Substitutions in a minibinder against a reactive intermediate/imine deaminase

The target is a reactive intermediate/imine deaminase from Lactobacillaceae.

Target sequence: MKKEIISTQNAPAAVGPYSQAVKLGNFLFCSGQVGIDPQNEKLVSGGIIAETKQIFKNIKSILIASGFITEEITKVNIYMTDIKAFQSVNEIYSLFFKNIDKLPVRSTVEISALPLGASIEIEITAIKCDNKD

Starting binder sequence: SALVRRLIREYPGWLRAYRARRARNGNLGLTEDEAEETDYLLDDIAVLLRRKLAAKRGRMSDEEIVAAFRRYLPMLAGMSLDDIRAFHKELVRQ

Modelled complex:
């Protein structure tokens, strides 16, 4: 089983000692995403709603680059600076998973701070399971 | 299955054309949420079709693919969000 580093220009660049994602066979381990626009490398304006929408665009770009689909997301960790915003985040989350039958496990916590003054960070793990064909 | 194989080869071009047409034509009547959902599903479909191409490499000649694409283009252009949802689910099951 070979460690493959995932890198795409369609998600925020890794600006430190980490990878956007690491693929190990059927396993995909992704760095947490904040609402950075990969085109200008800046946190999007508009607060937690705009940040969450950008996060899911970044996650989708990582999935595409790694050859994974949304159904294969197995675990989601959500880190927020203000848990009272959870309902707004959950609406965007629900849209992302709307046509997905087998939903991932999920944990959501409030934390003191995130990089760049971000309001939210989302980390996923994806696994290709059944080989139906 | 023949439809699926033909879509595999032509999907990237179709996707680019579809998104350009949607942008020019008021999201083709889709709400912002529906357009966003459509994009998520179409991106998954792209990955799924690439997987099937990798698994079925060499089963169709280039001439067969070109002929099939010309035949199925109108159907692709006419897919509704409900059609895209159903196609996504079918590909995930396979």
């Amino acid at each position: 089983m070979k460690k493959e580093i995932i890198s795409t220009q369609n998600a925020p660049a890794a600006v430190g000692p980490y990878s956007q994602a690491v693929k190990l066979g059927n396993f995909l381990f992704c760095s947490g995403q904040v609402g950075i626009d990969p085109q200008n490398e800046k946190l999007v304006s508009g607060g937690i709603i705009a940040e969450t929408k950008q996060i899911f665009k970044n996650i989708k770009s990582i999935l595409i680059a790694s050859g994974f689909i949304t159904e294969e997301i197995t675990k989601v960790n959500i880190y927020m600076t203000d848990i009272k915003a959870f309902q707004s985040v959950n609406e965007i989350y629900s849209l992302f998973f709307k046509n997905i039958d087998k939903l991932p496990v999920r944990s959501t916590v409030e934390i003191s701070a995130l990089p760049l003054g971000a309001s939210i960070e989302i980390e996923i793990t994806a696994i290709k399971c059944d080989n139906k064909d | 299955s023949a439809l699926v194989r033909r879509l595999i080869r032509e999907y990237p071009g179709w996707l680019r054309a579809y998104r350009a047409r949607r942008a020019r034509n008021g999201n083709l009547g889709l709400t912002e949420d529906e357009a966003e959902e459509t994009d998520y599903l179409l991106d998954d479909i792209a990955v799924l079709l690439r997987r099937k191409l990798a698994a079925k490499r060499g089963r169709m000649s280039d001439e067969e693919i070109v002929a099939a694409f010309r035949r199925y283009l109108p159907m692709l252009a006419g897919m509704s969000l409900d059609d895209i949802r159903a196609f996504h689910k079918e590909l995930v099951r396979q």

All structures and outcomes here are model predictions, and none comes from an experiment.

1. The first trial makes the substitution R51K in the starting design, our initial incumbent. Arg51, on the binder's second helix, hydrogen-bonds to the backbone of target Gly67, forms a salt bridge with Glu72 and rests against the like-charged Lys128. The sequence containing R51K is predicted to bind the target far more loosely. The variant has no reliable modelled pose, so its contacts cannot be read. Lysine keeps the charge but lacks arginine's reach and broad hydrogen-bonding head, on which this design may depend.

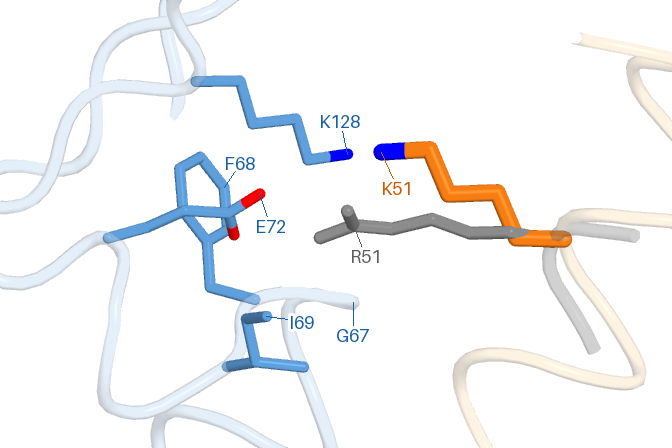
R51K laid onto the incumbent's pose near target Gly67, Glu72 and Lys128, with the old side chain gray, the new one orange and target residues blue. Only one of the repeated predictions is pictured each time, with dashes for its possible hydrogen bonds; the discussion ignores those that don't recur across predictions.

2. L41D puts a carboxylate on the second helix, where binder Leu41 lies against Asn99 in a target loop. Predicted affinity, with the incumbent as reference, decreases. Asp41 hydrogen-bonds to Asn99, and binder Glu37 gains bonds to target Lys98 and Asn99. However, binder Arg85 and Lys89 lose their hydrogen bonds with Asn99, and Tyr40 no longer leans on target Lys60. The new polar contacts probably fail to repay these losses and the cost of taking a charge partly out of water.

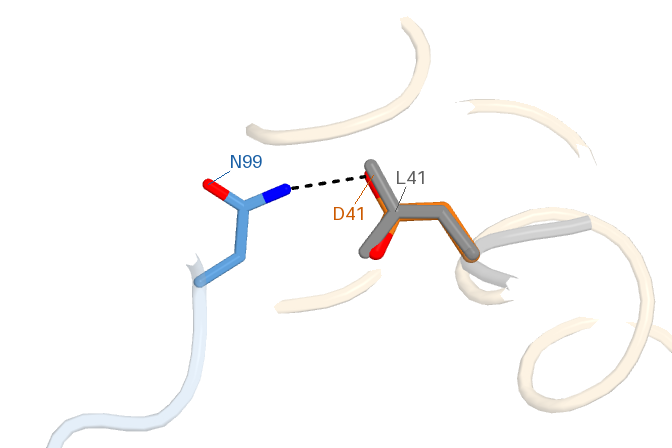
L41D beside target Asn99.

3. E37A shortens binder Glu37, a second-helix residue that rests on target Lys98. In the modelled complex, this is an affinity-reducing change. Ala37 only grazes target Leu95, Lys98 and Asn99. Binder Lys89 loses its hold on Asn99, while Arg85 trades its backbone hydrogen bond to that residue for a different one. A long acidic side chain probably suits the neighbourhood of Lys98 better than a methyl group does.

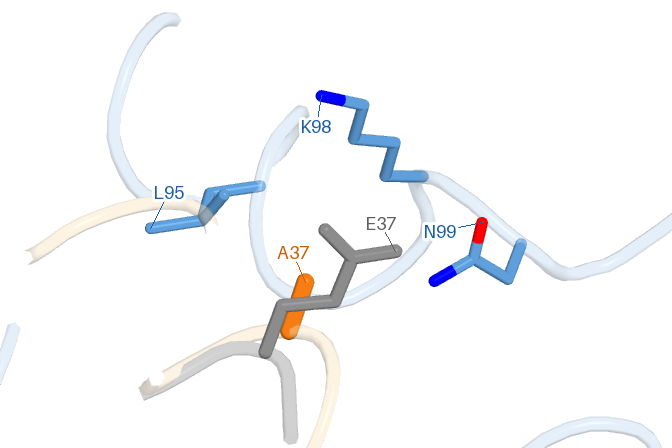
E37A with target Leu95, Lys98 and Asn99.

4. R51L offers a hydrophobic replacement for binder Arg51, which contacts target Gly67, Glu72 and Lys128. In the prediction, the change seems to hurt badly, and again no trustworthy pose emerges. Leucine's side chain can make neither the hydrogen bond nor the salt bridge. Together with trial 1, this suggests that the starting design needs arginine here to settle on the target.

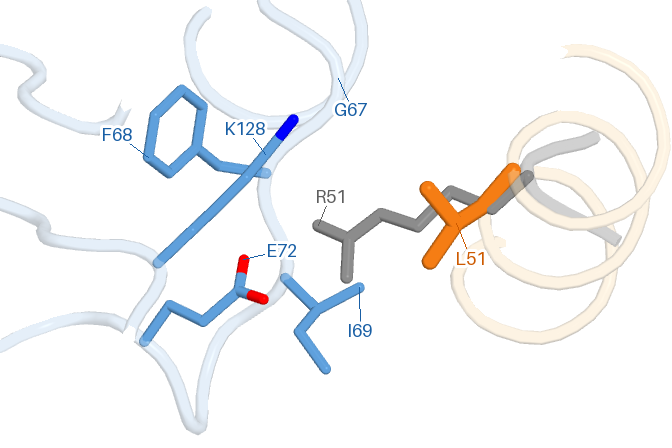
R51L laid onto the incumbent's pose near target Gly67, Glu72 and Lys128.

5. R85Y moves to the binder's fourth helix. Arg85 lies against target Asn99, shares a backbone hydrogen bond with it, and sits near the like charge of target Lys98. The likely effect of R85Y is that binding gets weaker. Tyr85 keeps both interactions with Asn99, the charge repulsion disappears, and binder Glu37 gains a salt bridge with Lys98. These changes look favorable, so the contacts do not explain the outcome.

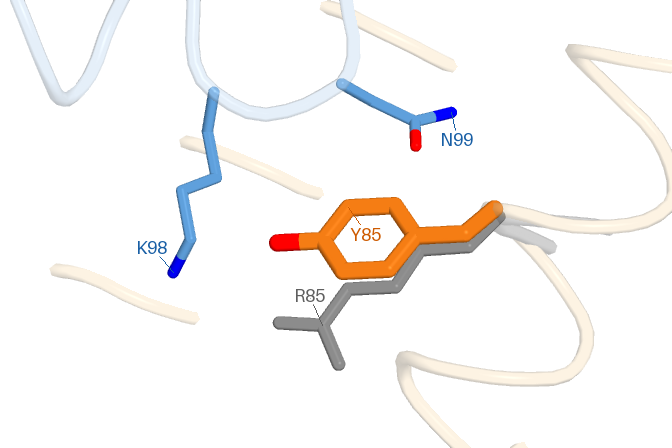
R85Y with target Lys98 and Asn99.

6. R85E reverses the charge of the same binder arginine, beside target Lys98 and Asn99. The sequence containing R85E is expected to bind more loosely. Glu85 hardly reaches Asn99, and binder Val92 loses contact with target Glu71, although the bridge from Glu37 to Lys98 appears again. Since both replacements remove the like charge and both lose ground, that repulsion is probably not what limits this design.

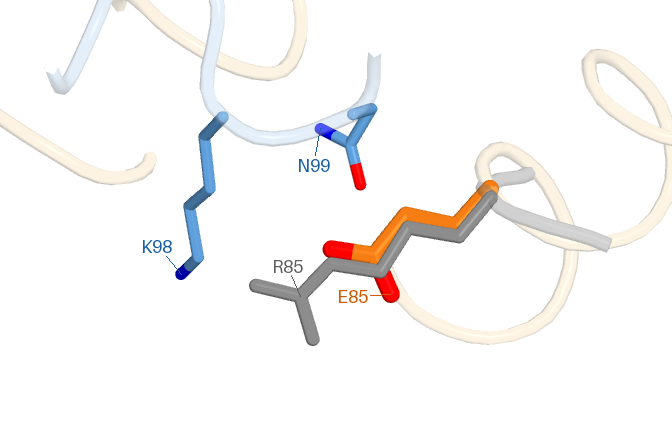
R85E with target Lys98 and Asn99.

7. R50I replaces binder Arg50, which sits on the second helix and makes no lasting contact with the target. Computed affinity, relative to the incumbent, increases greatly, and this variant becomes the new incumbent. Ile50 makes no lasting contact either, but the interface shifts. Ile8 and Tyr11 on the binder's first helix now meet target Ile64, and Glu37 forms a salt bridge with target Lys98. Binder Arg85 lets go of target Asn99, and Lys89 loses its hydrogen bond there. The effect is presumably indirect: isoleucine may alter how the binder's helices fit together, bringing the first helix onto a hydrophobic part of the target.

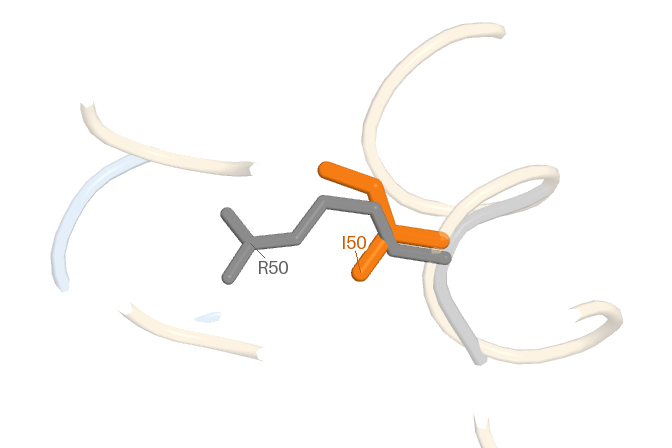
R50I, with no target residue close enough to be drawn.

8. D33N, made on the design carrying R50I, neutralizes binder Asp33, a second-helix residue touching target Leu95. For the modelled complex, the variant is affinity-neutral, so the incumbent stays. Asn33 touches Leu95 as well, while the salt bridge from binder Glu37 to target Lys98 drops out. A contact with leucine probably depends more on size than on charge, and the lost bridge appears dispensable here.

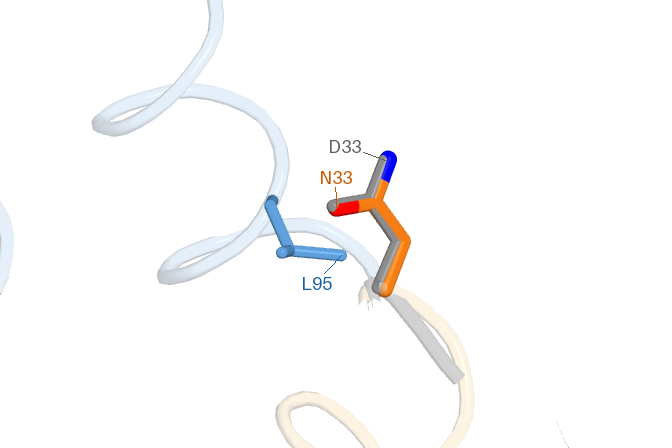
D33N beside target Leu95.

9. L28G removes the side chain of Leu28, which lies in a binder loop and has no persistent contact with the target. The change seems to do nothing to predicted binding and is not kept. Gly28 also stays clear of the target, which suggests that this position contributes little to recognition.

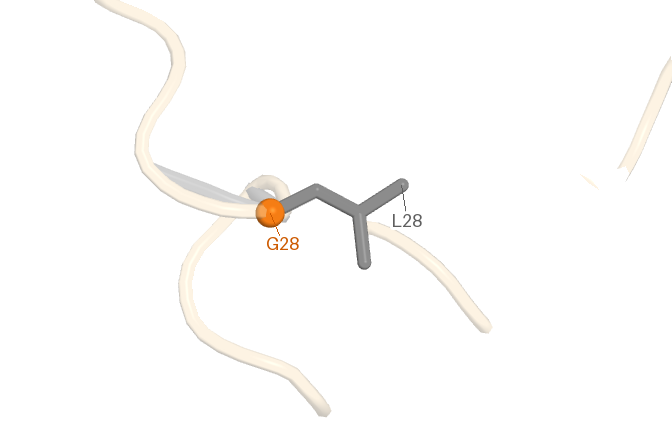
L28G, with no target residue near enough to appear.

10. P12Y alters the binder's first helix, where Pro12 only brushes Asn10 in a target loop. The predicted effect is that binding gets stronger, and the incumbent now carries both R50I and P12Y. Tyr12 lies against target Asn10 and Ile64, while binder Tyr11 gives up its contact with Ile64. The large ring probably covers this surface better, reaching both a polar and a hydrophobic neighbour. Restoring a backbone amide hydrogen, which proline lacks, may also suit the helix.

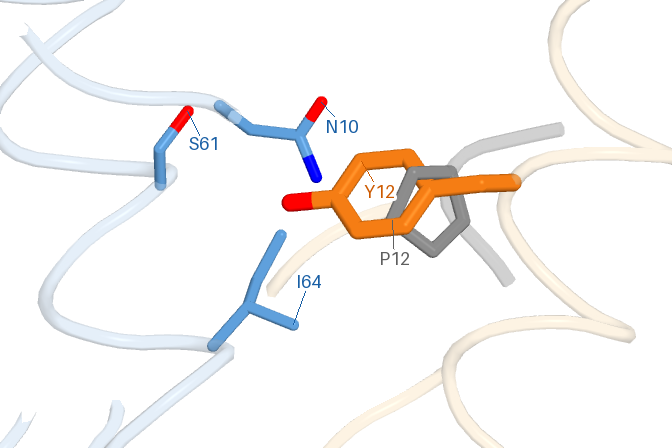
P12Y with target Asn10, Ser61 and Ile64.

11. Y40V trims binder Tyr40 on the second helix. In the incumbent, this residue lies across target Lys60, Leu95 and Phe96 and shares a backbone hydrogen bond with Lys60. The sequence containing Y40V is predicted to bind more loosely. Val40 retains only the contact with Phe96. Valine is hydrophobic but apparently too short to span a patch formed by these nonpolar side chains and the stem of the lysine.

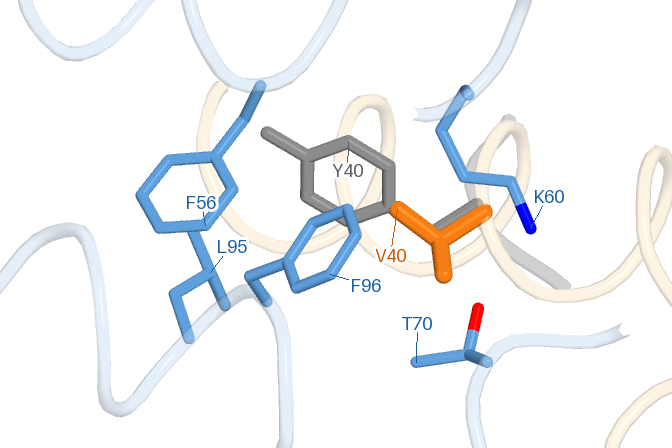
Y40V with target Lys60, Leu95 and Phe96.

12. V92I adds a carbon to binder Val92 on the fourth helix, which by now only skims target Ile69, Glu71 and Asn131. Predicted affinity is maintained, and the incumbent stands. Ile92 makes firmer contact with Glu71, but a little more hydrocarbon against a charged residue probably earns little.

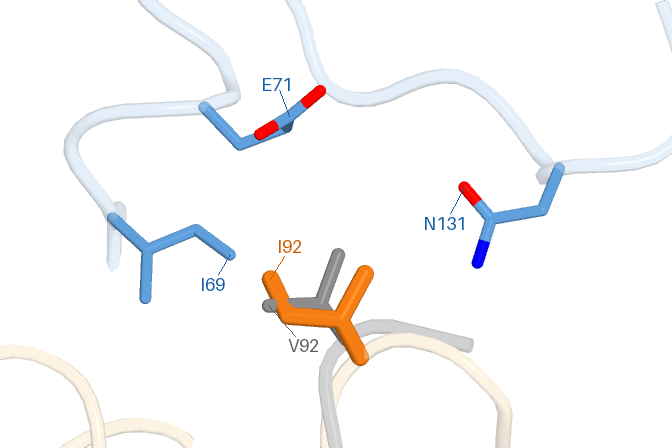
V92I with target Ile69, Glu71 and Asn131.

13. V92M tries a longer, more flexible side chain in place of the same valine, at the fringe of target Ile69, Glu71 and Asn131. In the computed complex, this change is affinity-neutral and is not carried forward. Met92 reaches both Ile69 and Glu71. Both substitutions at this position add contact without benefit, suggesting that it is peripheral to the interface.

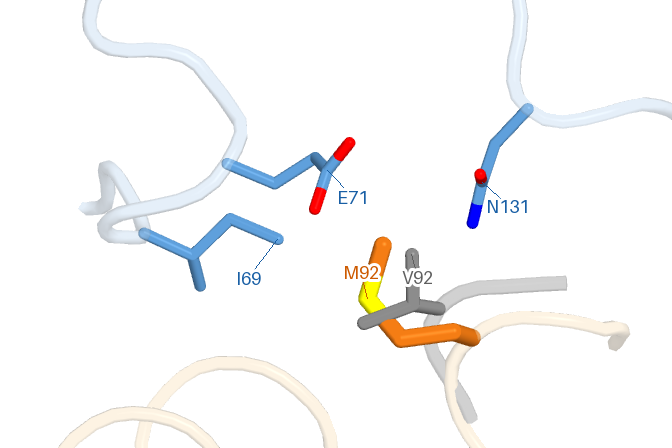
V92M with target Ile69, Glu71 and Asn131.

14. E36L makes binder Glu36 hydrophobic where it meets target Leu95 from the second helix. The change seems to make no difference to predicted binding, and Glu36 stays. Leu36 keeps the contact and adds no other. Pairing leucines looks attractive, but the carbon stem of glutamate may already supply what this spot can use.

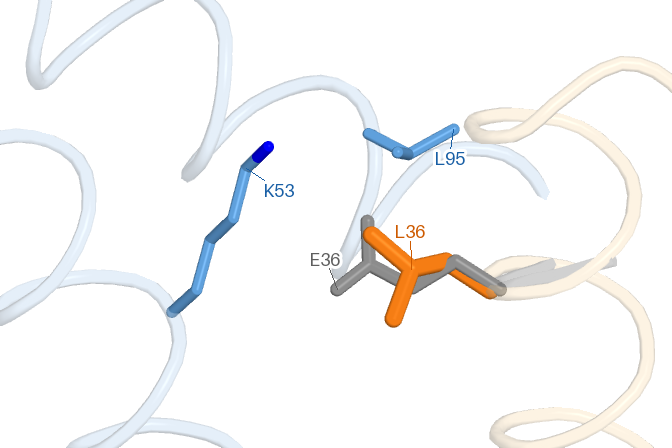
E36L with target Lys53 and Leu95.

15. R51L is now made on the incumbent carrying R50I and P12Y, in which binder Arg51 still bonds to target Gly67 and Glu72 and rests on Lys128. The likely effect is that binding gets neither stronger nor weaker, so the incumbent is unchanged. Leu51 has only glancing contact with Gly67 and Lys128, and the polar bonds are gone. The same substitution causes a large predicted loss in trial 4. Presumably the improved design, with its first helix engaged, has enough support elsewhere to spare the arginine. A residue's importance can depend on the sequence around it.

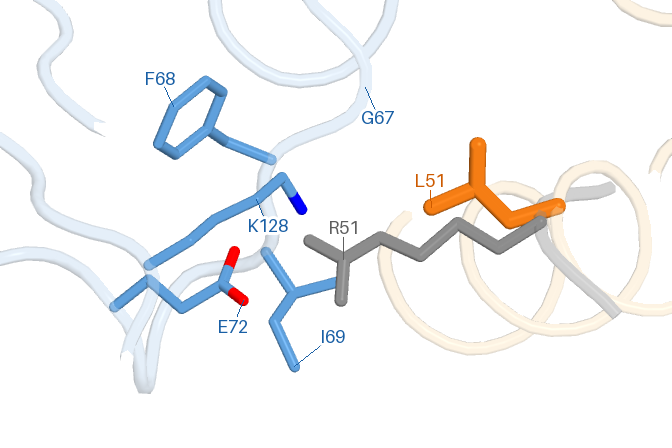
R51L with target Gly67, Glu72 and Lys128.

16. A54E adds a charge at binder Ala54, a second-helix position without sustained target contact. The sequence containing A54E is expected to bind with unchanged tightness and is set aside. Glu54 finds no steady partner on the target, which probably explains why the charge matters so little.

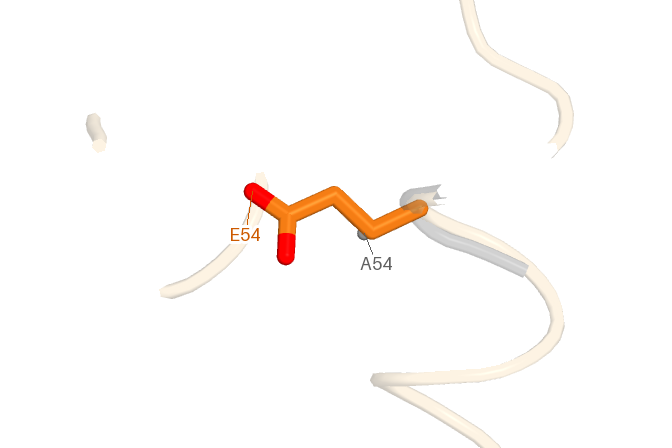
A54E, with no target residue within drawing range.

17. I8Y places an aromatic ring on the first helix, where binder Ile8 sits against target Ile64. Predicted affinity, compared with the incumbent's, decreases. Tyr8 still meets Ile64, but binder Tyr12 loses target Asn10 and binder Tyr40 loses target Leu95. The bulkier side chain may nudge the binder out of its best fit, with costs away from the substitution itself.

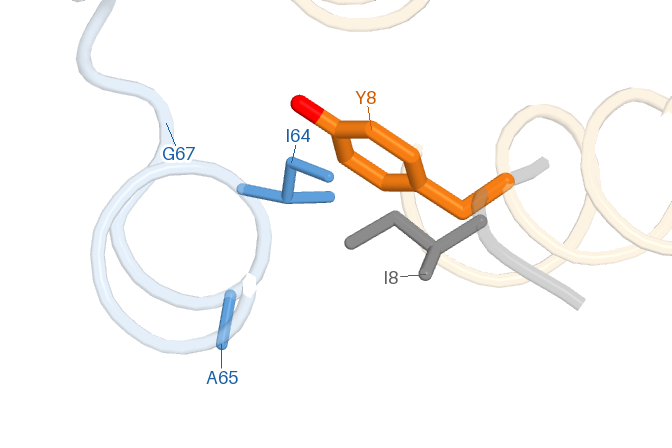
I8Y with target Ile64, Ala65 and Gly67.

The best design overall is the incumbent from trial 10. It carries R50I and P12Y and is predicted to bind far more strongly than the starting design, with a confidently modelled interface.

Final binder sequence: SALVRRLIREYYGWLRAYRARRARNGNLGLTEDEAEETDYLLDDIAVLLIRKLAAKRGRMSDEEIVAAFRRYLPMLAGMSLDDIRAFHKELVRQ

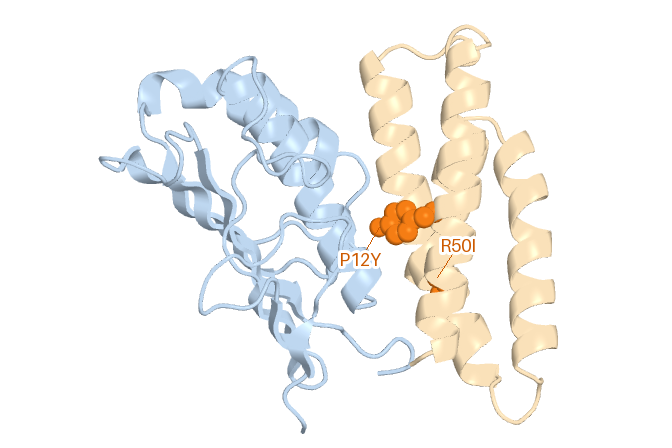
The whole final complex, with the target pale blue, the binder pale orange and the side chains that differ from the start as orange spheres.

For this target, the predictions favor a binder that lays its second helix across target Lys60, Ile64, the Gly67 to Ile69 loop, Leu95 and Phe96. A large aromatic side chain suits binder position 40. Binder Asp44 forms a salt bridge with target Lys60 and hydrogen-bonds to Thr70, Asp43 touches Lys60 and Ile64, and Val47 and Leu48 give Ile69 hydrophobic cover. These last positions are untested, so their roles are inferred from the structure alone.

The predictions also favor engaging target Ile64 from the first helix, with a compact hydrophobic residue at binder position 8 and tyrosine at 12, apparently supported by isoleucine at 50. Near target Lys98 and Asn99, tests on the starting design favor keeping binder Glu37, Leu41 and Arg85. Arginine at 51 suits target Gly67 and Glu72, though the improved design tolerates leucine. Binder positions 28, 33, 36, 54 and 92 accept the substitutions tried without predicted gain. The changes to avoid, on these predictions, are shrinking the side chain at 37 or 40, adding bulk at 8, placing an acid at 41, and replacing Arg85 merely to remove a like charge.